Reading an interface: a nanobody against a Bacteriovoracales endonuclease

The target is an endonuclease from Bacteriovoracales, and the sequence shown may be only one domain of it. The binder is a nanobody of 121 residues. All structures and outcomes here are computed, not measured in an experiment. Numbering runs sequentially along each chain as shown, not by an antibody scheme.

Target sequence: MNWYVYVILTTKGKLYTGISTDPERRFVEHLCDSKKGAKYFRTDSPVMIVHLEEFETMSEALKREIAIKKWPASKKRGLIPPEIN

Starting design: QVQLVESGGGLVQAGGSLRLSCAASGFTVGSSSLWWYRQAPGKEREWVAAISSSSDRTWYADSVKGRFTISRDNAKNTVYLQMNSLKPEDTAVYYCNVLLYGRGEPSQHYWGQGTQVTVSA

Backbone model:
Amino acid sequence: MNWYVYVILTTKGKLYTGISTDPERRFVEHLCDSKKGAKYFRTDSPVMIVHLEEFETMSEALKREIAIKKWPASKKRGLIPPEIN
Amino acid sequence: QVQLVESGGGLVQAGGSLRLSCAASGFTVGSSSLWWYRQAPGKEREWVAAISSSSDRTWYADSVKGRFTISRDNAKNTVYLQMNSLKPEDTAVYYCNVLLYGRGEPSQHYWGQGTQVTVSA
């Protein structure tokens, strides 16, 4: 079972980082299910997954998530496809 | 070279049906998750439906649930969006999208050029 780090672009133009074994399901939960989705998305809706990385273990994915969350905003903006930004 | 080409859009009356196609080349649709988005004039692009890479699990935005069906034909390397009971608010350019990734590789989005769907009252 693989783990993924994902980054979601939001309606307010923010970049949300998380991990999951099923990023498609997680995106839908964030968009459509206020009980299962992260609290952040109650006031800012997901638009698109802009970044995915695959790992064999949860520990690797968590480590990468922490690293991405520390990136400066300019580096994170580089993840947004030119067609959208 | 990865390419997505949408087709099947057009003008249809409310209550009607259309079937959109997304023909893929440069990758296998059966091994990737494919997404449909739409963009109405003056609005941001919004997610409509998705089909998973391996299990044929499907997900839909609340606004289209029960009316739209996403499906995949691996022999034709094509993903479809069957749109029934169309409403004027479904009027938009429809885009298909794939996010390709691998271990140690940065992910990359690919988009088609879109197909126009216009639903008249």

The starting design is the first baseline. It sits across a target surface built from a helix (E24 to C32), neighboring strands (Y4, and M48 to E54) and a few loop residues, including D22 and I84. In CDR1, the binder's W35 packs on the target's E24, F27 and I49, while S33 hydrogen-bonds to E24. From the framework, W47 covers the target's F27, V28 and L31. In CDR2, W59 lies on E24, R25 and V28, and R57 forms a salt bridge with D22. CDR3 lies along the strands: L99 on I49 and L52, Y101 on Y4, L52 and E54, S107 bonded to H51 and L52, and H109 on M48 and V50. Each variant below is made from the baseline of its moment, and only a variant that outperforms it becomes the new one.

1. G30 sits in CDR1 and has no steady contact with the target. What does the mutation G30D do? Very little: the variant performs about level with the baseline in silico, and the baseline stays. D30 finds no steady target contact either. The likely reason is position, since a new negative charge has little to act on where no target residue is close.

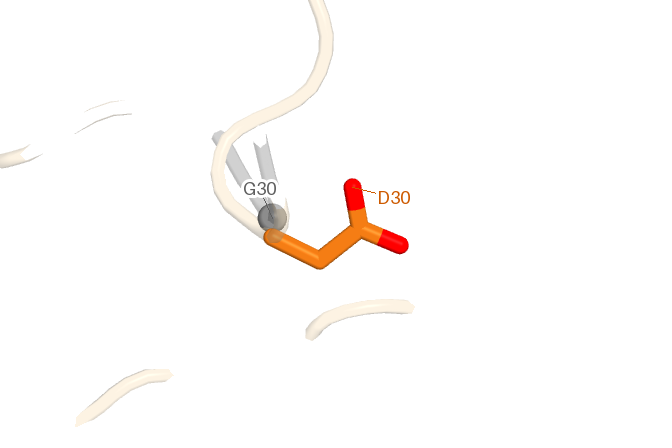
Close-up of G30D, with the old side chain in gray and the new one in orange; target residues are blue in these views, but none is close enough to be drawn here. These views use one predicted model apiece and draw its polar contacts as dashes; the text follows the consensus of the predictions, so the two can differ.

2. Now three mutations arrive together, S33L/S53A/Y101F. S33 and Y101 touch the target; S53, in CDR2, does not. How does the variant fare? It underperforms the baseline by a wide margin in silico, and the baseline stays. Before the change, S33 bonds to the target's E24, and Y101 packs on Y4, L52 and E54. Afterward the complex cannot be modelled with confidence, so the new contacts cannot be read. L33 gives up a polar partner for E24, which may hurt, but nothing here separates the three mutations.

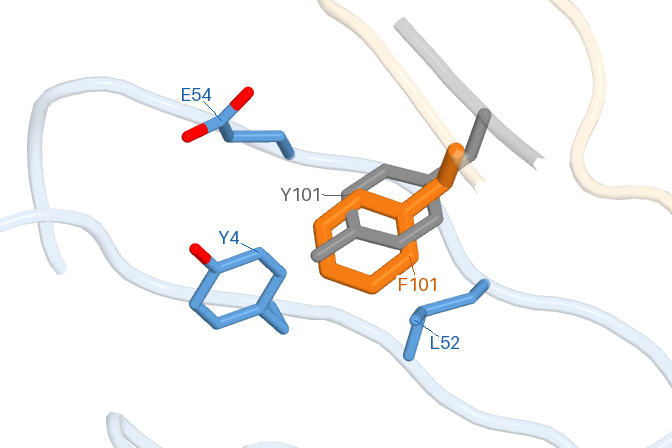
Close-up of Y101F, with the target's Y4, L52 and E54.

3. W59, in CDR2, packs on the target's E24, R25 and V28. Can a smaller aromatic ring do the same job, as in W59H? Roughly, yes: in silico the variant neither gains nor loses noticeably, and the baseline is kept. H59 still packs on all three target residues, although R103, elsewhere in the binder, no longer packs on the target's E56. Histidine is also flat and aromatic, which probably explains why the swap is tolerated.

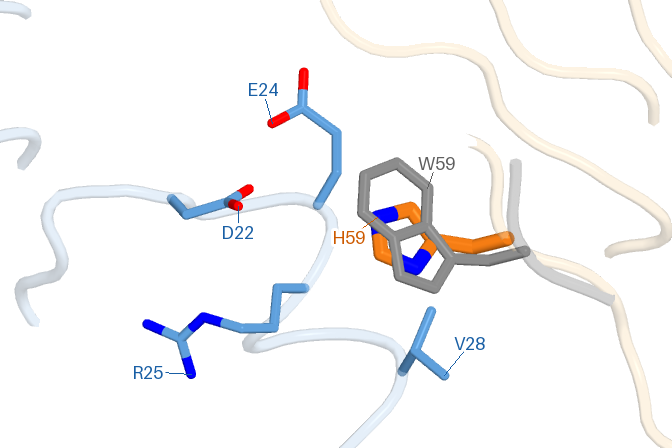
Close-up of W59H, with the target's D22, E24, R25 and V28.

4. What if S33L returns in new company, as S33L/R57V/H109K? This variant falls far short of the baseline in silico and is set aside. At the outset S33 bonds to E24, R57 pairs with D22, and H109 packs on M48, V50 and P81 while bonding to the backbone of I49. With the mutations, no trustworthy pose emerges. Valine carries no charge, so V57 cannot keep the salt bridge to D22, but the share of the loss due to each mutation stays unknown.

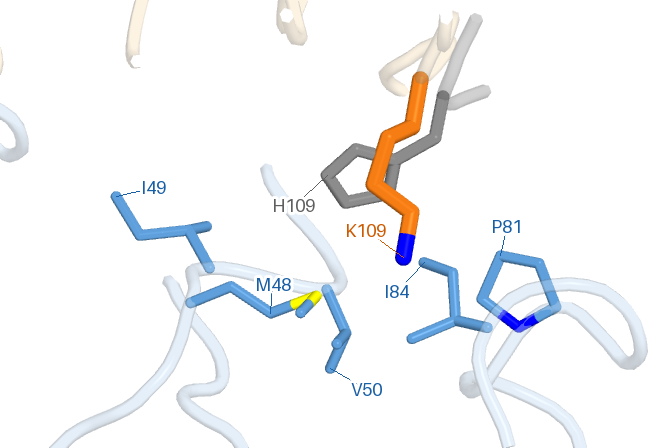
Close-up of H109K, with the target's M48, I49, V50, P81 and I84.

5. Y101 lies in CDR3 against the target's Y4, L52 and E54. Does a larger aromatic side chain improve on it, as in Y101W? It does not; the variant underperforms in silico, and the baseline remains. W101 keeps its packing on Y4 and L52 and trades its packing on E54 for a hydrogen bond to that residue. On paper that looks like a fair exchange, so the contacts do not explain the loss. Tryptophan's extra bulk may simply suit this spot less well.

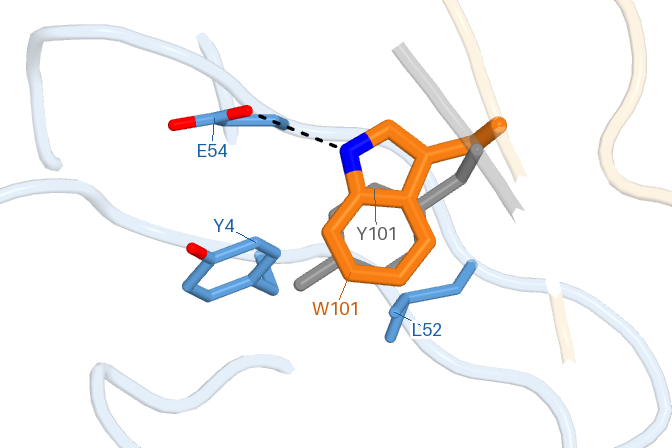
Close-up of Y101W, with the target's Y4, L52 and E54.

6. Three mutations come together again: L34M in CDR1, where there is no steady target contact, and R103I and H109N in CDR3. What is their joint effect? The variant outperforms the baseline in silico and becomes the new baseline. R103 had a salt bridge with the target's E56 and a hydrogen bond to N2; I103 has neither and packs on E54 instead. N109 gives up V50 and P81 but keeps M48 and the hydrogen bond to the backbone of I49. Asparagine is polar like histidine, which may be why that bond survives. The gain belongs to the set, as no single mutation is isolated.

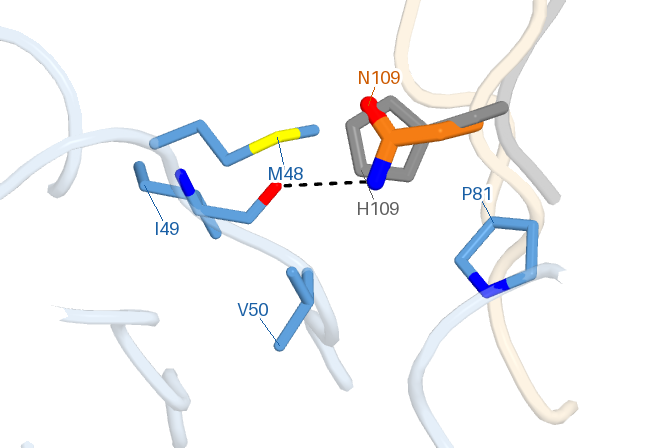
Close-up of H109N, with the target's M48, I49, V50 and P81.

7. W35, in CDR1, packs on the target's E24, F27 and I49. Is tyrosine, also aromatic, an adequate stand-in in W35Y? Far from it: the variant underperforms heavily in silico, and the baseline stays. Y35 packs only on F27, having lost E24 and I49. The framework's W47 picks up C32, which evidently does not make up for it. Tyrosine's smaller ring system probably covers too little of this largely hydrophobic patch.

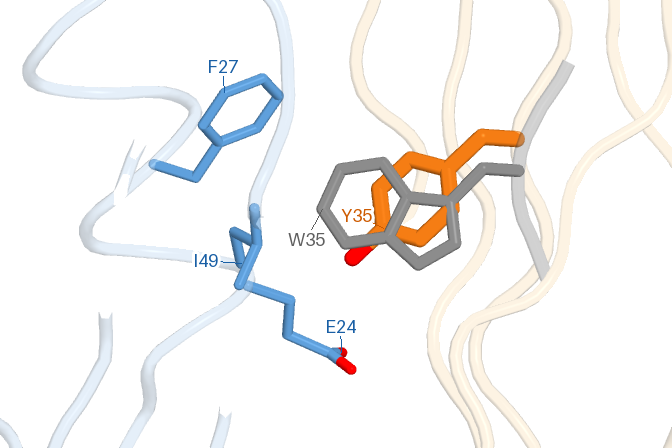
Close-up of W35Y, with the target's E24, F27 and I49.

8. R57 in CDR2 holds a salt bridge with the target's D22. Would lysine, with the same positive charge, serve as well in R57K? The variant comes out about even with the baseline in silico, so the baseline does not change. Yet the contact itself weakens, with K57 only marginally in reach of D22. The inference is that this salt bridge, at the rim of the interface, counts for little in the prediction.

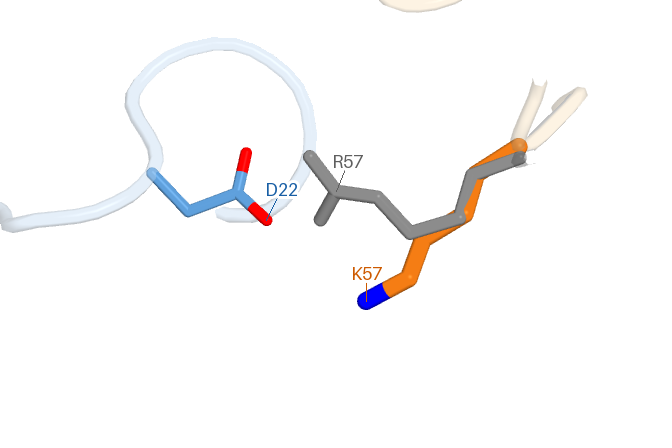
Close-up of R57K, with the target's D22.

9. Q108 in CDR3 makes only a glancing approach to the target's P81. What follows from the mutation Q108T? The variant outperforms in silico and is carried forward as the baseline. T108, which is shorter, makes no steady contact with the target at all. So the improvement cannot come from a new contact at this position, and the listed contacts leave it unexplained.

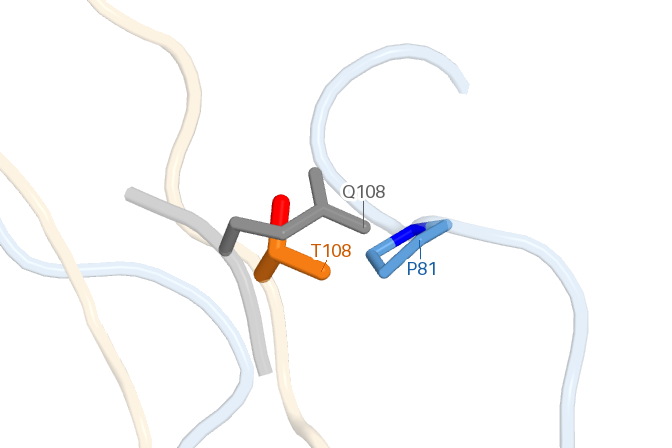
Close-up of Q108T, with the target's P81.

10. In the current baseline, Y101 packs on the target's Y4 and L52. What does it cost, or gain, to remove only the hydroxyl group, as Y101F does here by itself? It costs something: the variant underperforms in silico, and the baseline holds. F101 packs on the same two target residues, so packing alone does not account for the drop. The hydroxyl is the only difference between the two side chains, which suggests that its polarity is useful here, though no listed contact shows how.

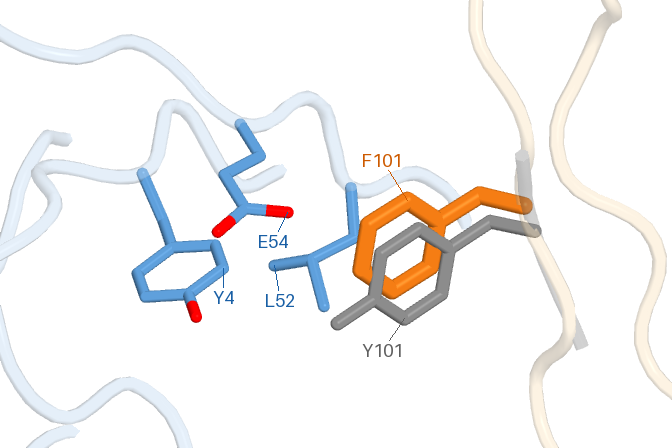
Close-up of Y101F made alone, with the target's Y4, L52 and E54.

11. N97, at the start of CDR3, comes only marginally near the target's M48. Could so slight a contact matter when the mutation is N97S? Apparently it could, because the variant underperforms by a large margin in silico and is dropped. S97 has no steady target contact, and its neighbors shift: S107 packs on L52 rather than H51, N109 no longer packs on M48, and I103 gains E54. Serine is smaller than asparagine, and N97 may help hold the loop in place, an inference drawn from those shifts.

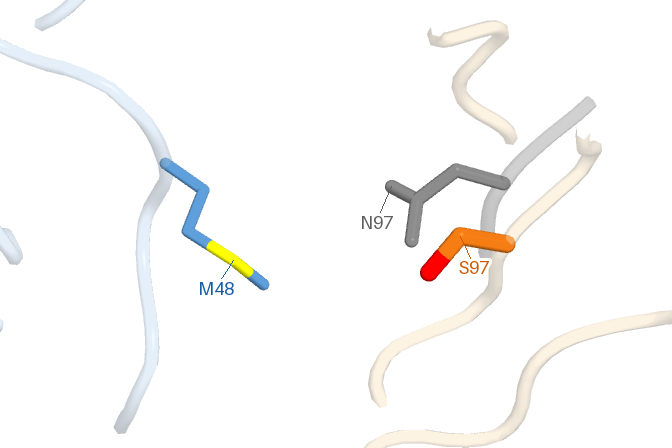
Close-up of N97S, with the target's M48.

12. Next comes R57K/Y101F/S107D, in which two familiar mutations join a new one. S107 packs on the target's H51 and hydrogen-bonds to the backbone of L52. Where does the variant land? Far below the baseline in silico, which therefore stays. No confident pose is available, so the fate of these contacts is unknown. Alone, R57K was neutral on an earlier baseline and Y101F was merely worse on this one. That casts suspicion on S107D, which puts a negative charge in place of a small neutral side chain, but it was never tried alone.

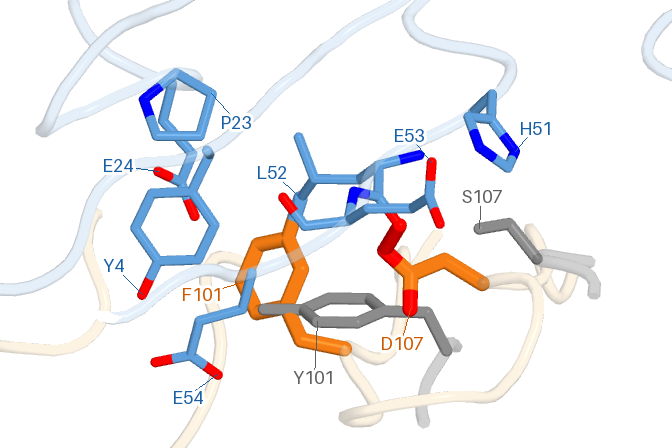
Close-up of Y101F and S107D, with the target's Y4, P23, E24, H51, L52, E53 and E54.

13. N109 packs on the target's M48 and hydrogen-bonds to the backbone of I49. Aspartate has nearly the same size and shape, so does N109D pass unnoticed? No, the variant underperforms drastically in silico, and the baseline stands. The model no longer settles on a reliable pose. Because the main difference is charge, the likely inference is that a negative side chain is unwelcome here, where a neutral polar one fits.

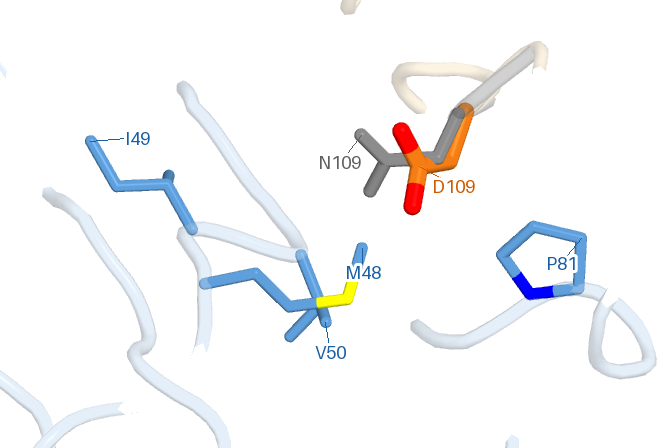
Close-up of N109D, laid onto the earlier design's pose, with the target's M48, I49, V50 and P81.

14. What becomes of S33R/R57K/L99F, which puts longer or bulkier side chains at two contact positions? The variant trails the baseline by a wide margin in silico, and nothing is carried forward. In the baseline, S33 bonds to E24, and L99 packs on I49, V50, H51 and L52. The variant's pose is too uncertain to read. R33 could in principle attract the acidic E24, yet opposite charge does not rescue the set. Arginine and phenylalanine may both be too large, but neither is tested separately.

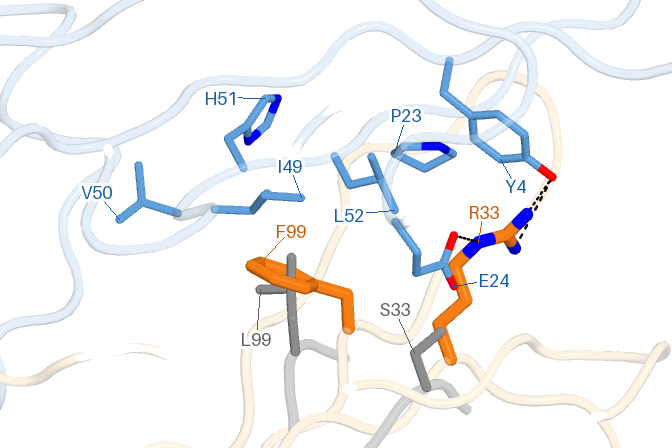
Close-up of S33R and L99F, with the target's Y4, P23, E24, I49, V50, H51 and L52.

15. S54 in CDR2 and E105 in CDR3 both lack steady target contact. Can S54G/E105R, changing two such positions, make any difference? It can: the variant outperforms in silico and becomes the baseline. G54 and R105 make no steady target contact either. E105R reverses a charge and S54G removes a small polar side chain, but the contacts do not explain the gain, and the two mutations are not separated.

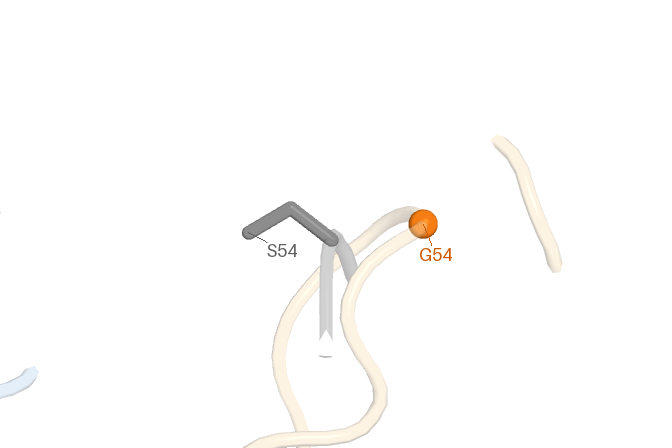
Close-up of S54G, with no target residue close enough to be drawn.

16. S55 is next door in CDR2, also without steady target contact. Does adding a negative charge, through S55D, matter? Hardly: the variant ranks alongside the baseline in silico, and the baseline is retained. D55 still has no steady target contact. As with G30D, distance from the target is the probable reason the charge has so little effect.

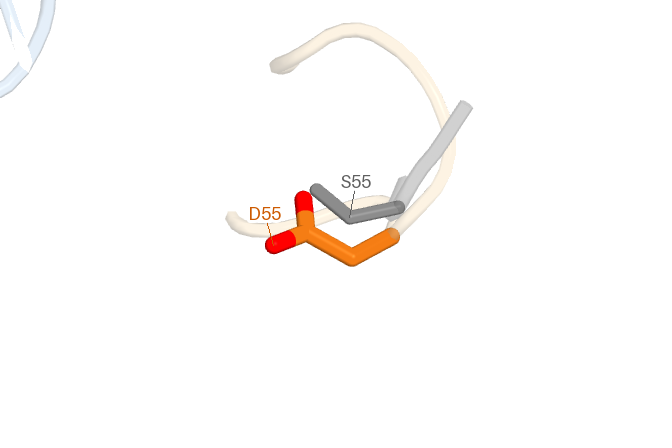
Close-up of S55D, with no target residue close enough to be drawn.

17. The baseline has changed since G30D was first tried. Does the same mutation behave differently now? It does not, and the variant again performs on a par with the baseline in silico, which is kept. Neither G30 nor D30 has a steady target contact. The repeat suggests that this position is indifferent to the charge in both backgrounds.

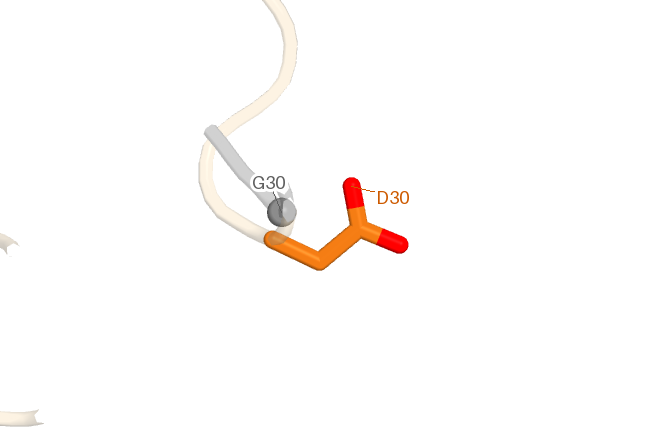
Close-up of G30D in the later baseline, with no target residue close enough to be drawn.

18. Finally, consider W35Y/Y101K/S107T, three mutations at three contact positions. How well does the interface absorb them? Badly: the variant underperforms by a large margin in silico, and the baseline remains. Beforehand, W35 packs on E24, F27 and I49, Y101 on L52, and S107 bonds to H51 and to the backbone of L52. Afterward no pose is dependable. W35Y was very costly alone on an earlier baseline, so it may account for much of the loss; the parts played by K101 and T107 stay open.

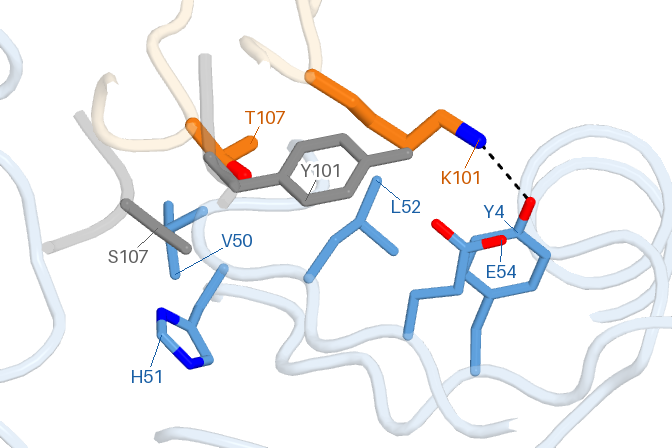
Close-up of Y101K and S107T, with the target's Y4, V50, H51, L52 and E54.

The best design overall is therefore the baseline set by S54G/E105R, which also carries L34M, R103I, H109N and Q108T. It far outperforms the starting design in silico, and its complex is modelled with confidence.

Final design: QVQLVESGGGLVQAGGSLRLSCAASGFTVGSSSMWWYRQAPGKEREWVAAISSGSDRTWYADSVKGRFTISRDNAKNTVYLQMNSLKPEDTAVYYCNVLLYGIGRPSTNYWGQGTQVTVSA

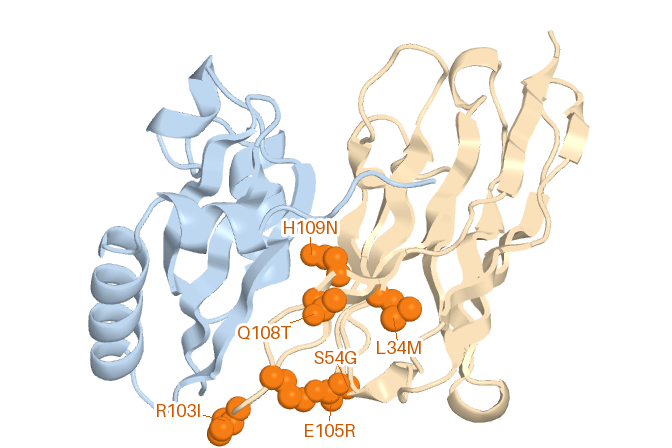
The whole final complex, with the target in pale blue, the binder in pale orange, and the side chains that differ from the start as orange spheres.

What does this target want from a binder? The predictions favor broad aromatic cover over the helix. W35 should stay tryptophan, and W47 supports it on F27, V28 and L31. Position 59 needs a flat aromatic ring, with histidine about as good as tryptophan. Along the strands, L99 supplies hydrophobic packing, and tyrosine is the best choice tried at 101, ahead of both tryptophan and phenylalanine. Position 109 calls for a neutral polar side chain that can bond to the backbone of I49; aspartate is strongly disfavored. N97 is best left alone, despite its slight contact.

Small polar serines at 33 and 107 go with the best predictions, and every set that replaced either one did badly, though always with other mutations present. At 57, lysine does as well as arginine, so the salt bridge to D22 looks optional. Changes away from the contacts, at 30 and 55, do little, while Q108T and the S54G/E105R pair help for reasons the contacts do not show. The predictions advise against shrinking W35, placing a negative charge at 109, or altering several contact residues at once.